Mutating a nanobody against the UPF0342 protein GX532_01655

The target was the UPF0342 protein GX532_01655 from Bacillota, possibly one domain of it: MIYDQAHKLARAIRASSEYRDLKAAQKQLEKNEESQKVLHDFQAKQFEIQTLQMLGQEVSLEKKEEFEKMSEVLQFHPTVQDYLQAEYRMIKIMGDIQKIITDALGLDRFEVEE

The starting nanobody, numbered sequentially along its chain, was: QVQLVESGGGVVQTGDSLMLSCTVSGHTLSIHIAGWFRQTPRKQREFVAAISLSGGRTIYGNSVKGRFTVSRDNAKNMVYLRMNSLKPEDTAVYFCAVSELPVRLTEDEEEYDYWGQGTQVTVSS

The predicted pose of the binder on its target:
């Protein structure tokens, strides 16, 4: 029962416009090596900064400024922007699904009312 | 998580200037776009302004273009809205909002992930 429903959910996600847009963006990105490098550099810096935050460490002004400059470069790479937007929307769907499940099970009892 | 608090609202006269501030706290480096919206009586929420992570790109709603300026100070995690030449039509509750959507500016309120509680601006005739 549970796993049958999980498979139905997976099929619904694969049928979604969000999944289709992500796959389309991936295909366009695969055609351009320059755009692939821009994406990788941006995501690597993003990950570095997020890791410092998770560890409670301060992110230097220099590192913040470098990330801001990298983010401005993205305006010239529409295929990278399309991928990042599609990825963002997919992440939100997965987070919404997780929240539906945890709310139904009462696992977020410290959560503030919304 | 990410929390936003607006300040600087109040009652002013037609022609006055006012600056709103928005303090963004929590996991702020995942926040790329910041924007301002306003809610007038009897009306849907209206887009006011948005600014990119670096501050190098901005967009404005047509009714405020040329009068309002959005800015940000990432070192202080602050977003600002400077409002000049205020009119009675600018009377509204002003909301700061931020998005994790990377780099693409948007007027679409559905693409903003976190919202403040709002600050009232009232412009008298």
């Amino acid at each position: 029962m549970i796993y049958d429903q999980a498979h139905k959910l997976a099929r619904a996600i694969r049928a979604s416009s969000e999944y289709r847009d992500l796959k389309a963006a991936q295909k366009q990105l695969e055609k351009n090596e320059e755009s692939q490098k821009v994406l990788h550099d941006f995501q690597a810096k993003q990950f570095e900064i997020q890791t410092l935050q998770m560890l409670g460490q301060e992110v230097s002004l220099e590192k913040k400024e470098e990330f801001e400059k990298m983010s401005e470069v993205l305006q010239f790479h529409p295929t990278v922007q399309d991928y990042l937007q599609a990825e963002y929307r997919m992440i939100k769907i997965m987070g919404d699904i997780q929240k539906i499940i945890t709310d139904a099970l009462g696992l977020d009892r410290f959560e503030v009312e919304e | 998580q990410v929390q936003l608090v607006e300040s600087g609202g109040g009652v002013v006269q037609t022609g006055d200037s006012l600056m709103l501030s928005c303090t963004v706290s929590g996991h702020t480096l995942s926040i790329h776009i910041a924007g301002w919206f306003r809610q007038t009586p009897r009306k849907q929420r209206e887009f006011v302004a948005a600014i990119s992570l670096s501050g190098g790109r901005t967009i404005y709603g047509n009714s405020v273009k040329g009068r309002f300026t959005v800015s940000r100070d990432n070192a202080k995690n602050m977003v600002y809205l400077r409002m000049n030449s205020l009119k009675p039509e600018d009377t509204a509750v002003y909301f700061c909002a931020v998005s994790e959507l990377p780099v693409r500016l948007t007027e679409d309120e559905e693409e903003y992930d976190y919202w403040g509680q709002g600050t009232q601006v009232t412009v008298s005739s």

All structures and effects on binding are a prediction model's presumably reasonable guesses, not measurements.

The first step combined S52Y in the nanobody's CDR2 with L101S in CDR3 and ranked lower than the starting design, which was kept. Y52 gained a hydrogen bond to the backbone of target S71, while S101 traded leucine's packing against target Q85 for a hydrogen bond and still touched Y88. The new bonds may not have repaid the losses, which included binder L53's packing on target F67 and E68.

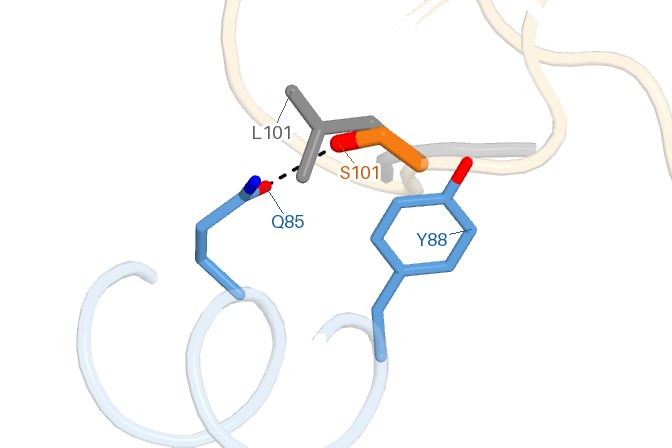
L101S beside target Q85 and Y88, with the old side chain gray, the new one orange and target residues blue. Only one of the repeated predictions is pictured each time, with dashes for its possible hydrogen bonds; the description keeps to bonds found in a majority of the models.

Next, S30N in CDR1 and V103S in CDR3 were tried on the starting design, and predicted binding improved. S30 had lacked a steady partner, whereas the longer N30 hydrogen-bonded to target Q53, a natural pairing of two amides. S103 gave up most of valine's packing against target Q81, and CDR2 rearranged its contacts, gaining hydrogen bonds to target E72 and Q75 while losing others. Although neither mutation could be credited alone, the pair became the best design so far.

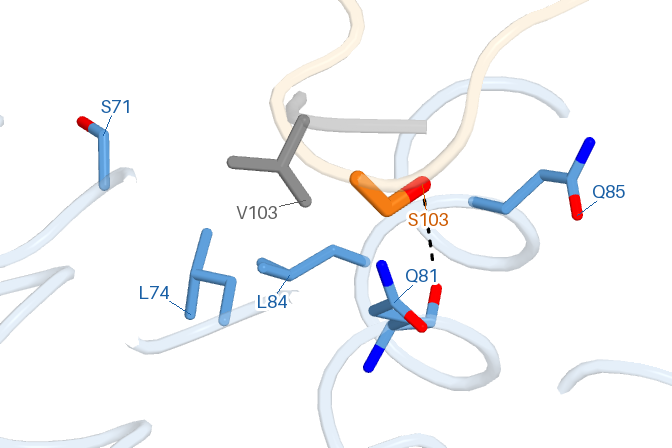
V103S among target S71, L74, Q81, L84 and Q85.

Adding G55N in CDR2 and L105P in CDR3 increased predicted affinity, and both were carried forward. G55 had offered a backbone hydrogen bond to target E72; asparagine instead laid a side chain against Q75. Binder L29 shifted from target Q53 and V59 toward F67, and binder S54 settled against target S71. Position 105 had no steady contact before or after, so any benefit of proline was presumably indirect, perhaps through stiffening the loop.

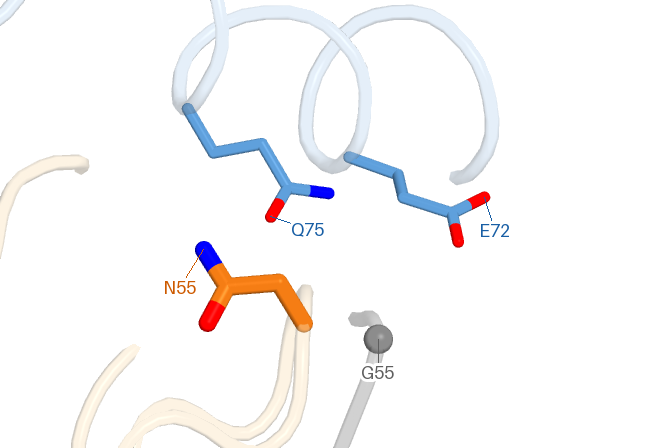
G55N next to target E72 and Q75.

With D108P and E111D, both in CDR3, the design ranked higher and became the best design so far. P108 only grazed target R89, where aspartate had made no steady contact. The shorter D111 lost glutamate's hydrogen bond to target Q85 and its packing on R89, but kept the R89 salt bridge and its hold on Y88. Binder T106 gained a hydrogen bond to R89, suggesting that the loop sat better around this arginine.

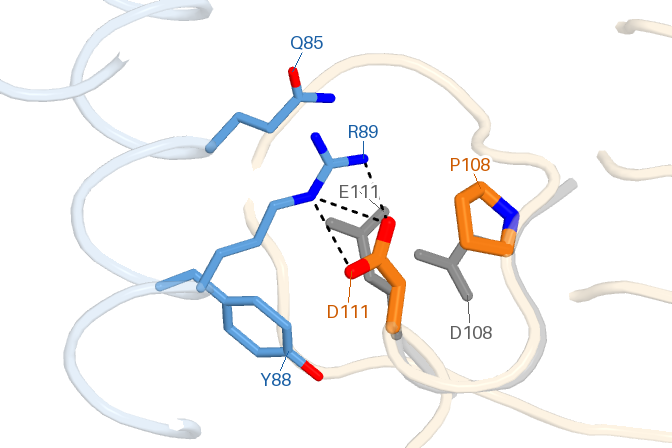
E111D and D108P near target Q85, Y88 and R89.

H32Y in CDR1 with D113E in CDR3 was strongly disfavored by the calculation and was dropped. Tyrosine kept histidine's contact with target F67 and reached F42 and Q46 as well. E113 still engaged target Y88 but lost aspartate's salt bridge to K92. That loss may have outweighed the added packing, since retaining a charge does not ensure that it lands beside its partner.

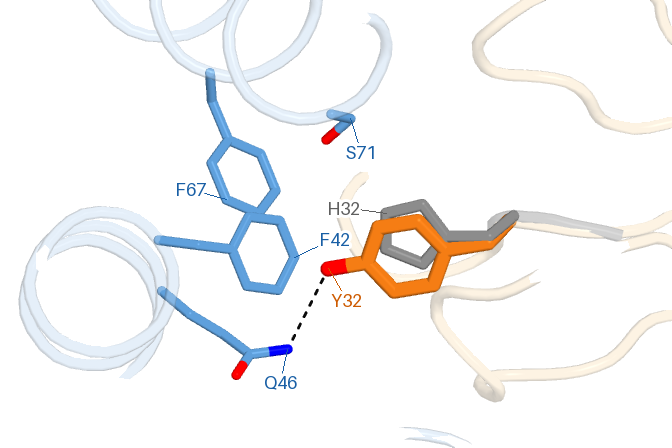
H32Y among target F42, Q46, F67 and S71.

For N55R in CDR2 and S99D in CDR3, the predicted effect was strongly negative. The variant could not be placed on the target with confidence, so only the former contacts offered clues. N55 had rested against target Q75, and S99 had by then acquired a hydrogen bond to target Y88. Both mutations put a charge where a small neutral side chain had fitted, and neither was kept.

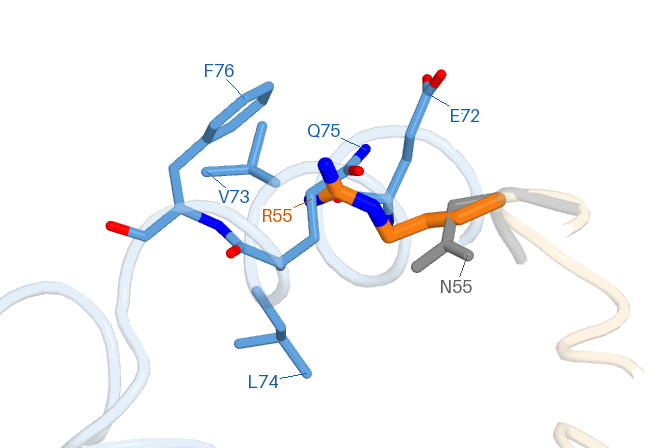
N55R laid onto the earlier design's pose, near target E72, L74, Q75 and F76.

Pairing L29M in CDR1 with S54N in CDR2 sharply reduced predicted binding, leaving the best design so far in place. Methionine still packed against target I49 and K64 but lost leucine's contact with F67, so it may have fitted this patch less well. N54 touched target S71 as serine had, and the distant bond between binder T106 and target R89 disappeared.

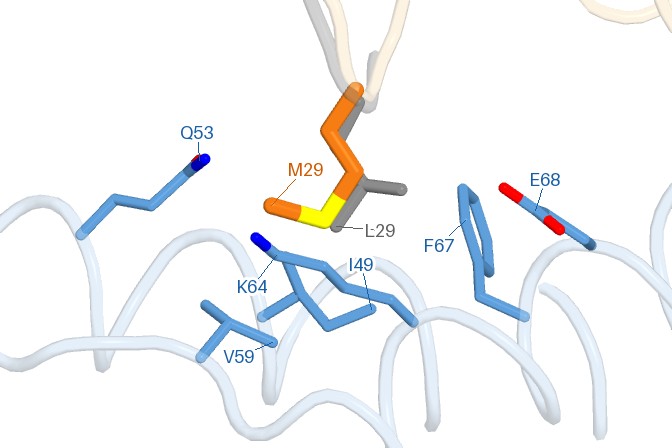
L29M among target I49, Q53, V59, K64, F67 and E68.

H27L in CDR1 together with S99L in CDR3 ranked far lower and was set aside. No reliable pose emerged. H27 had only brushed target Q53, while S99 had hydrogen-bonded to target Y88. Leucine's side chain cannot form that bond, which made position 99 the more obvious suspect.

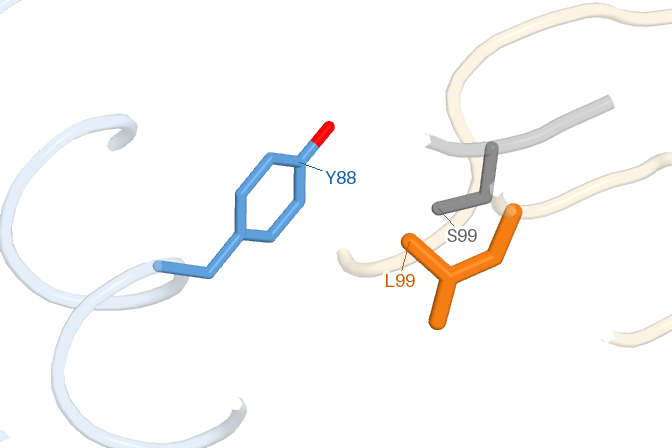
S99L beside target Y88.

Predicted affinity fell steeply with S103E and E110I, both in CDR3, and they were discarded. The binding geometry became uncertain. In the best design so far, S103 had bonded to the backbone of target Q81, and glutamate, larger and charged, could not donate a hydrogen bond in its place. E110 had bound target K92 through its own backbone, so that contact did not readily explain any effect of isoleucine.

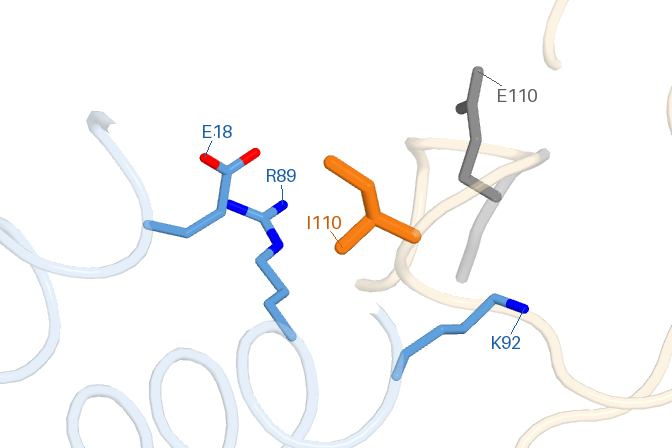
E110I near target E18, R89 and K92.

The next step, N30S with N55G, restored two starting residues in CDR1 and CDR2. Predicted binding was greatly reduced, so both asparagines stayed. S30 lost the hydrogen bond to target Q53, and G55 no longer rested on Q75. Binder L53 regained its packing on target F67 and E68, but L29 left F67 and S54 left target S71. The two asparagines jointly seemed to hold these loops in a better position.

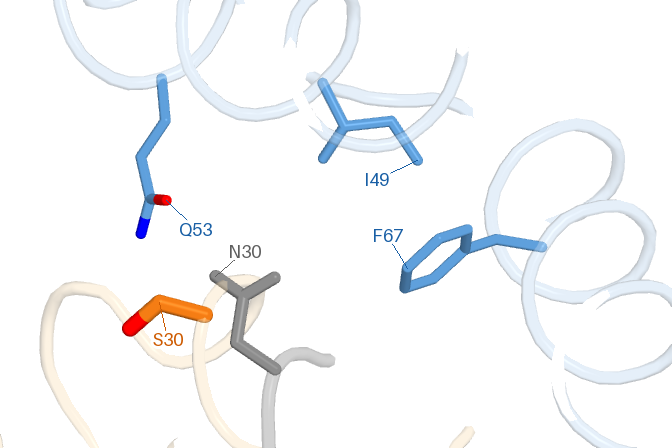
N30S near target I49, Q53 and F67.

N55G in CDR2, now with S103I in CDR3, ranked much lower and was not retained. Glycine made only glancing contact with target E72 and Q75. Isoleucine packed against target L74 and Q81 but gave up serine's bond to the Q81 backbone, and binder D111 lost its packing on target Y88. The added hydrophobic contact apparently could not offset these losses.

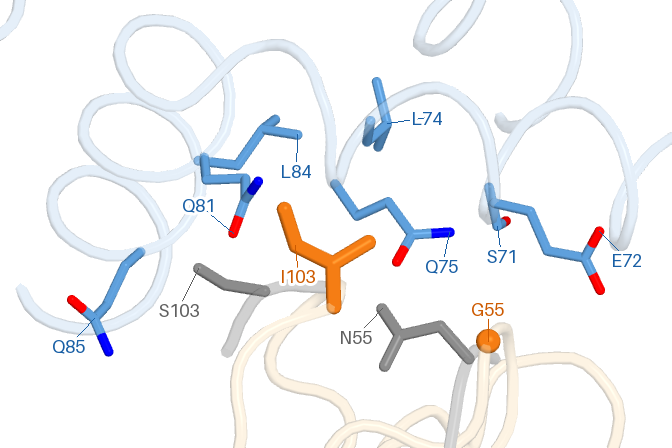
S103I and N55G with target S71, E72, L74, Q75, Q81, L84 and Q85.

The calculation heavily disfavored P102V with R104L, two CDR3 mutations, and they were left behind. It found no convincing arrangement of the complex. P102 had packed against target F42 and L84, and R104 had lain along Q81 while forming a salt bridge with D82. Valine lacks proline's backbone constraint and leucine lacks arginine's charge, so either could have weakened the fit.

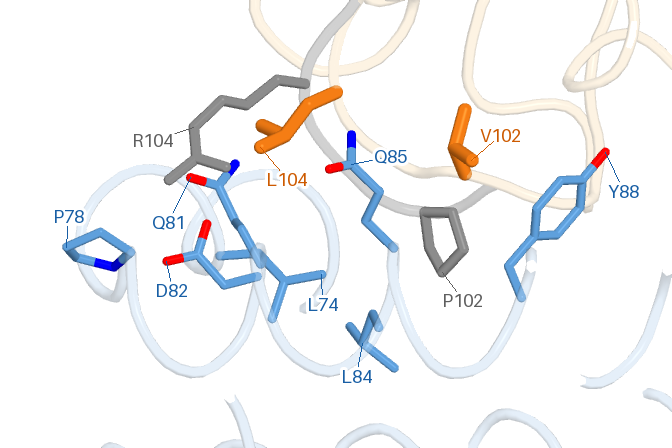
P102V and R104L laid onto the earlier design's pose, near target L74, Q81, D82, L84 and Y88.

L29F in CDR1 and S103V in CDR3 had a large negative predicted effect and were dropped. Phenylalanine touched target I49, Q53 and K64 but, like methionine, missed F67. Valine packed on target Q81 and L84 at the price of the bond to the Q81 backbone. Binder S54, N55 and T106 also lost contacts, suggesting that the disturbance spread beyond the mutated sites.

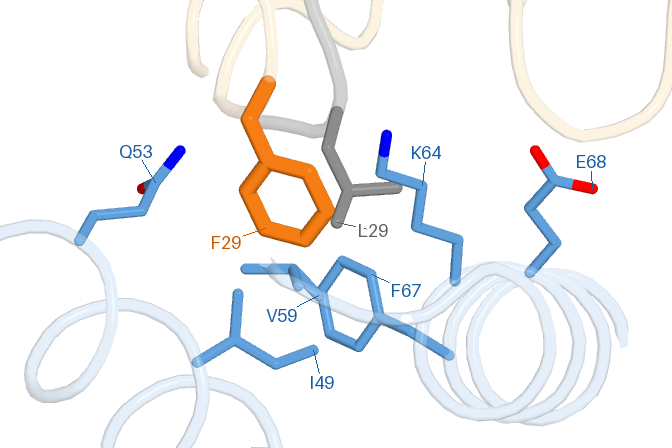
L29F among target I49, Q53, V59, K64, F67 and E68.

Replacing two CDR3 prolines, P102L and P108Y, greatly decreased predicted affinity, so the prolines remained. The model could not settle on a pose. P102 had nestled against target F42 and L84, whereas P108 had hardly touched R89. Larger side chains on a freer backbone may have changed the shape of the loop.

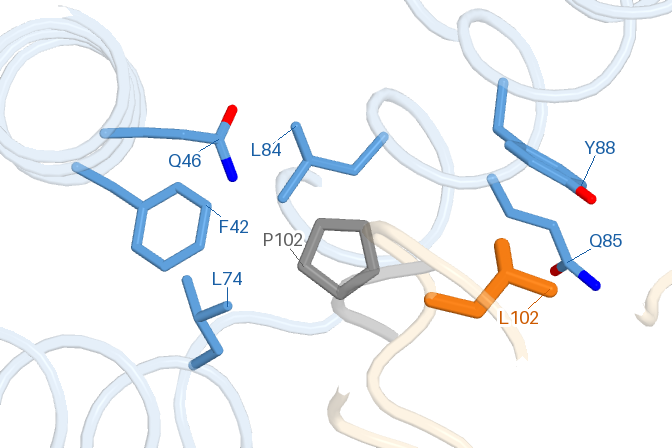
P102L among target F42, Q46, L74, L84, Q85 and Y88.

S54P in CDR2 with S99R in CDR3 ranked far below the best design so far, which was retained. There was no trustworthy pose to inspect. Proline may have distorted the loop where S54 met target S71, and arginine was probably too long to reproduce serine's hydrogen bond to target Y88.

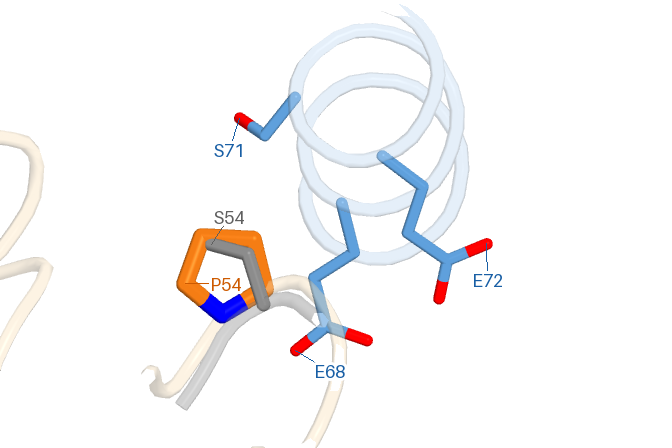
S54P beside target E68, S71 and E72.

When S99D and R104L were combined in CDR3, predicted binding dropped sharply, and neither was adopted. The nanobody's placement was again uncertain. Leucine could not maintain the salt bridge to target D82, and aspartate put a charge in place of the hydroxyl that had bonded to target Y88. Each had fared poorly with another partner, although neither had been tested alone.

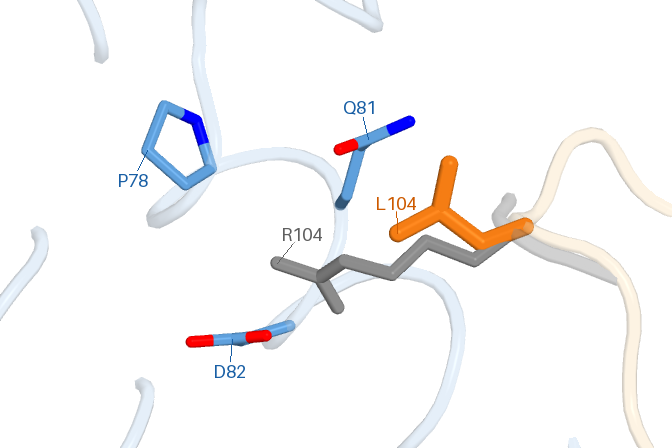
R104L laid onto the earlier design's pose, near target P78, Q81 and D82.

N30F in CDR1 and D113T in CDR3 were strongly disfavored by the calculation and discarded. No dependable complex was obtained. Phenylalanine could not replace asparagine's hydrogen bond to target Q53, and neutral threonine could not form aspartate's salt bridge to K92, so polar anchors in two loops were presumably lost together.

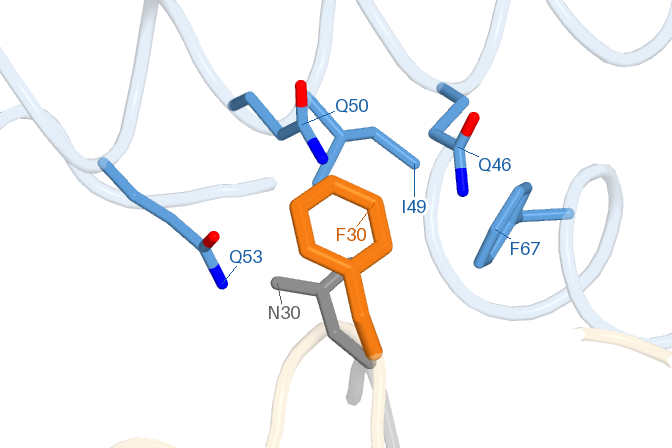
N30F laid onto the earlier design's pose, near target Q46, I49, Q50, Q53 and F67.

With L29V in CDR1 and R104N in CDR3, predicted affinity decreased greatly, and the best design so far stood. The pose was unresolved. Valine may have been too short to span target I49, K64 and F67 as leucine had, while asparagine lacked the charge to pair with target D82.

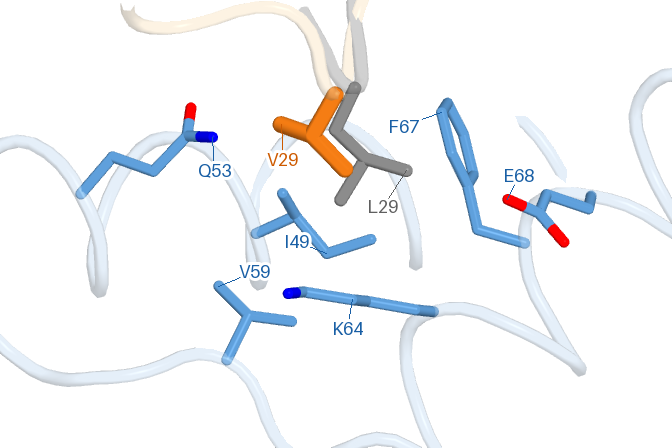
L29V laid onto the earlier design's pose, near target I49, V59, K64 and F67.

N30V in CDR1 with Y112R in CDR3 ranked much lower and was not carried forward. This variant also lacked a credible pose. Valine removed the amide that had bonded to target Q53. Y112 had only skimmed target Y88 and K92, but arginine may have been repelled by that lysine.

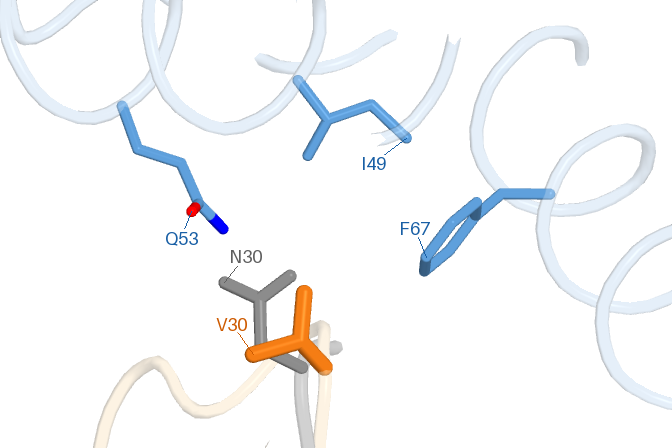
N30V laid onto the earlier design's pose, near target I49, Q53 and F67.

The best design overall came from the fourth step and carried S30N, G55N, V103S, L105P, D108P and E111D. It ranked far higher than the start, with a moderately confident predicted interface.

Its sequence was: QVQLVESGGGVVQTGDSLMLSCTVSGHTLNIHIAGWFRQTPRKQREFVAAISLSNGRTIYGNSVKGRFTVSRDNAKNMVYLRMNSLKPEDTAVYFCAVSELPSRPTEPEEDYDYWGQGTQVTVSS

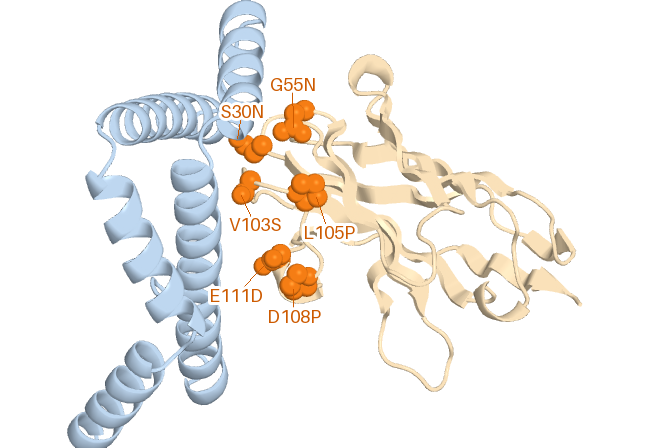
The final complex, with the target pale blue, the binder pale orange and side chains that differ from the start as orange spheres.

On this largely helical site, the predictions favored closely fitted hydrophobic contacts surrounded by polar ones. In CDR1, that meant leucine at 29 against target I49, K64 and F67, histidine at 32 beside F67, and an amide at 30 reaching Q53. In CDR2, it meant serine at 54 against target S71 and asparagine at 55 against Q75.

In CDR3, the predictions favored proline at 102 against target F42 and L84, leucine at 101 against Q85 and Y88, and small hydroxyl side chains at 99, 103 and 106 bonding to Y88, the Q81 backbone and R89, respectively. Binder R104, D111 and D113 supplied charges complementary to target D82, R89 and K92, with both aspartates also engaging Y88. Prolines at 105 and 108 may have helped shape the loop.

The predictions argued against enlarging the serines at 99 and 103, replacing L29, P102 or either added asparagine, and breaking the salt bridges, even by the conservative D113E. Because mutations always came in pairs, these preferences remained inferences, firmest where a position responded alike with different partners.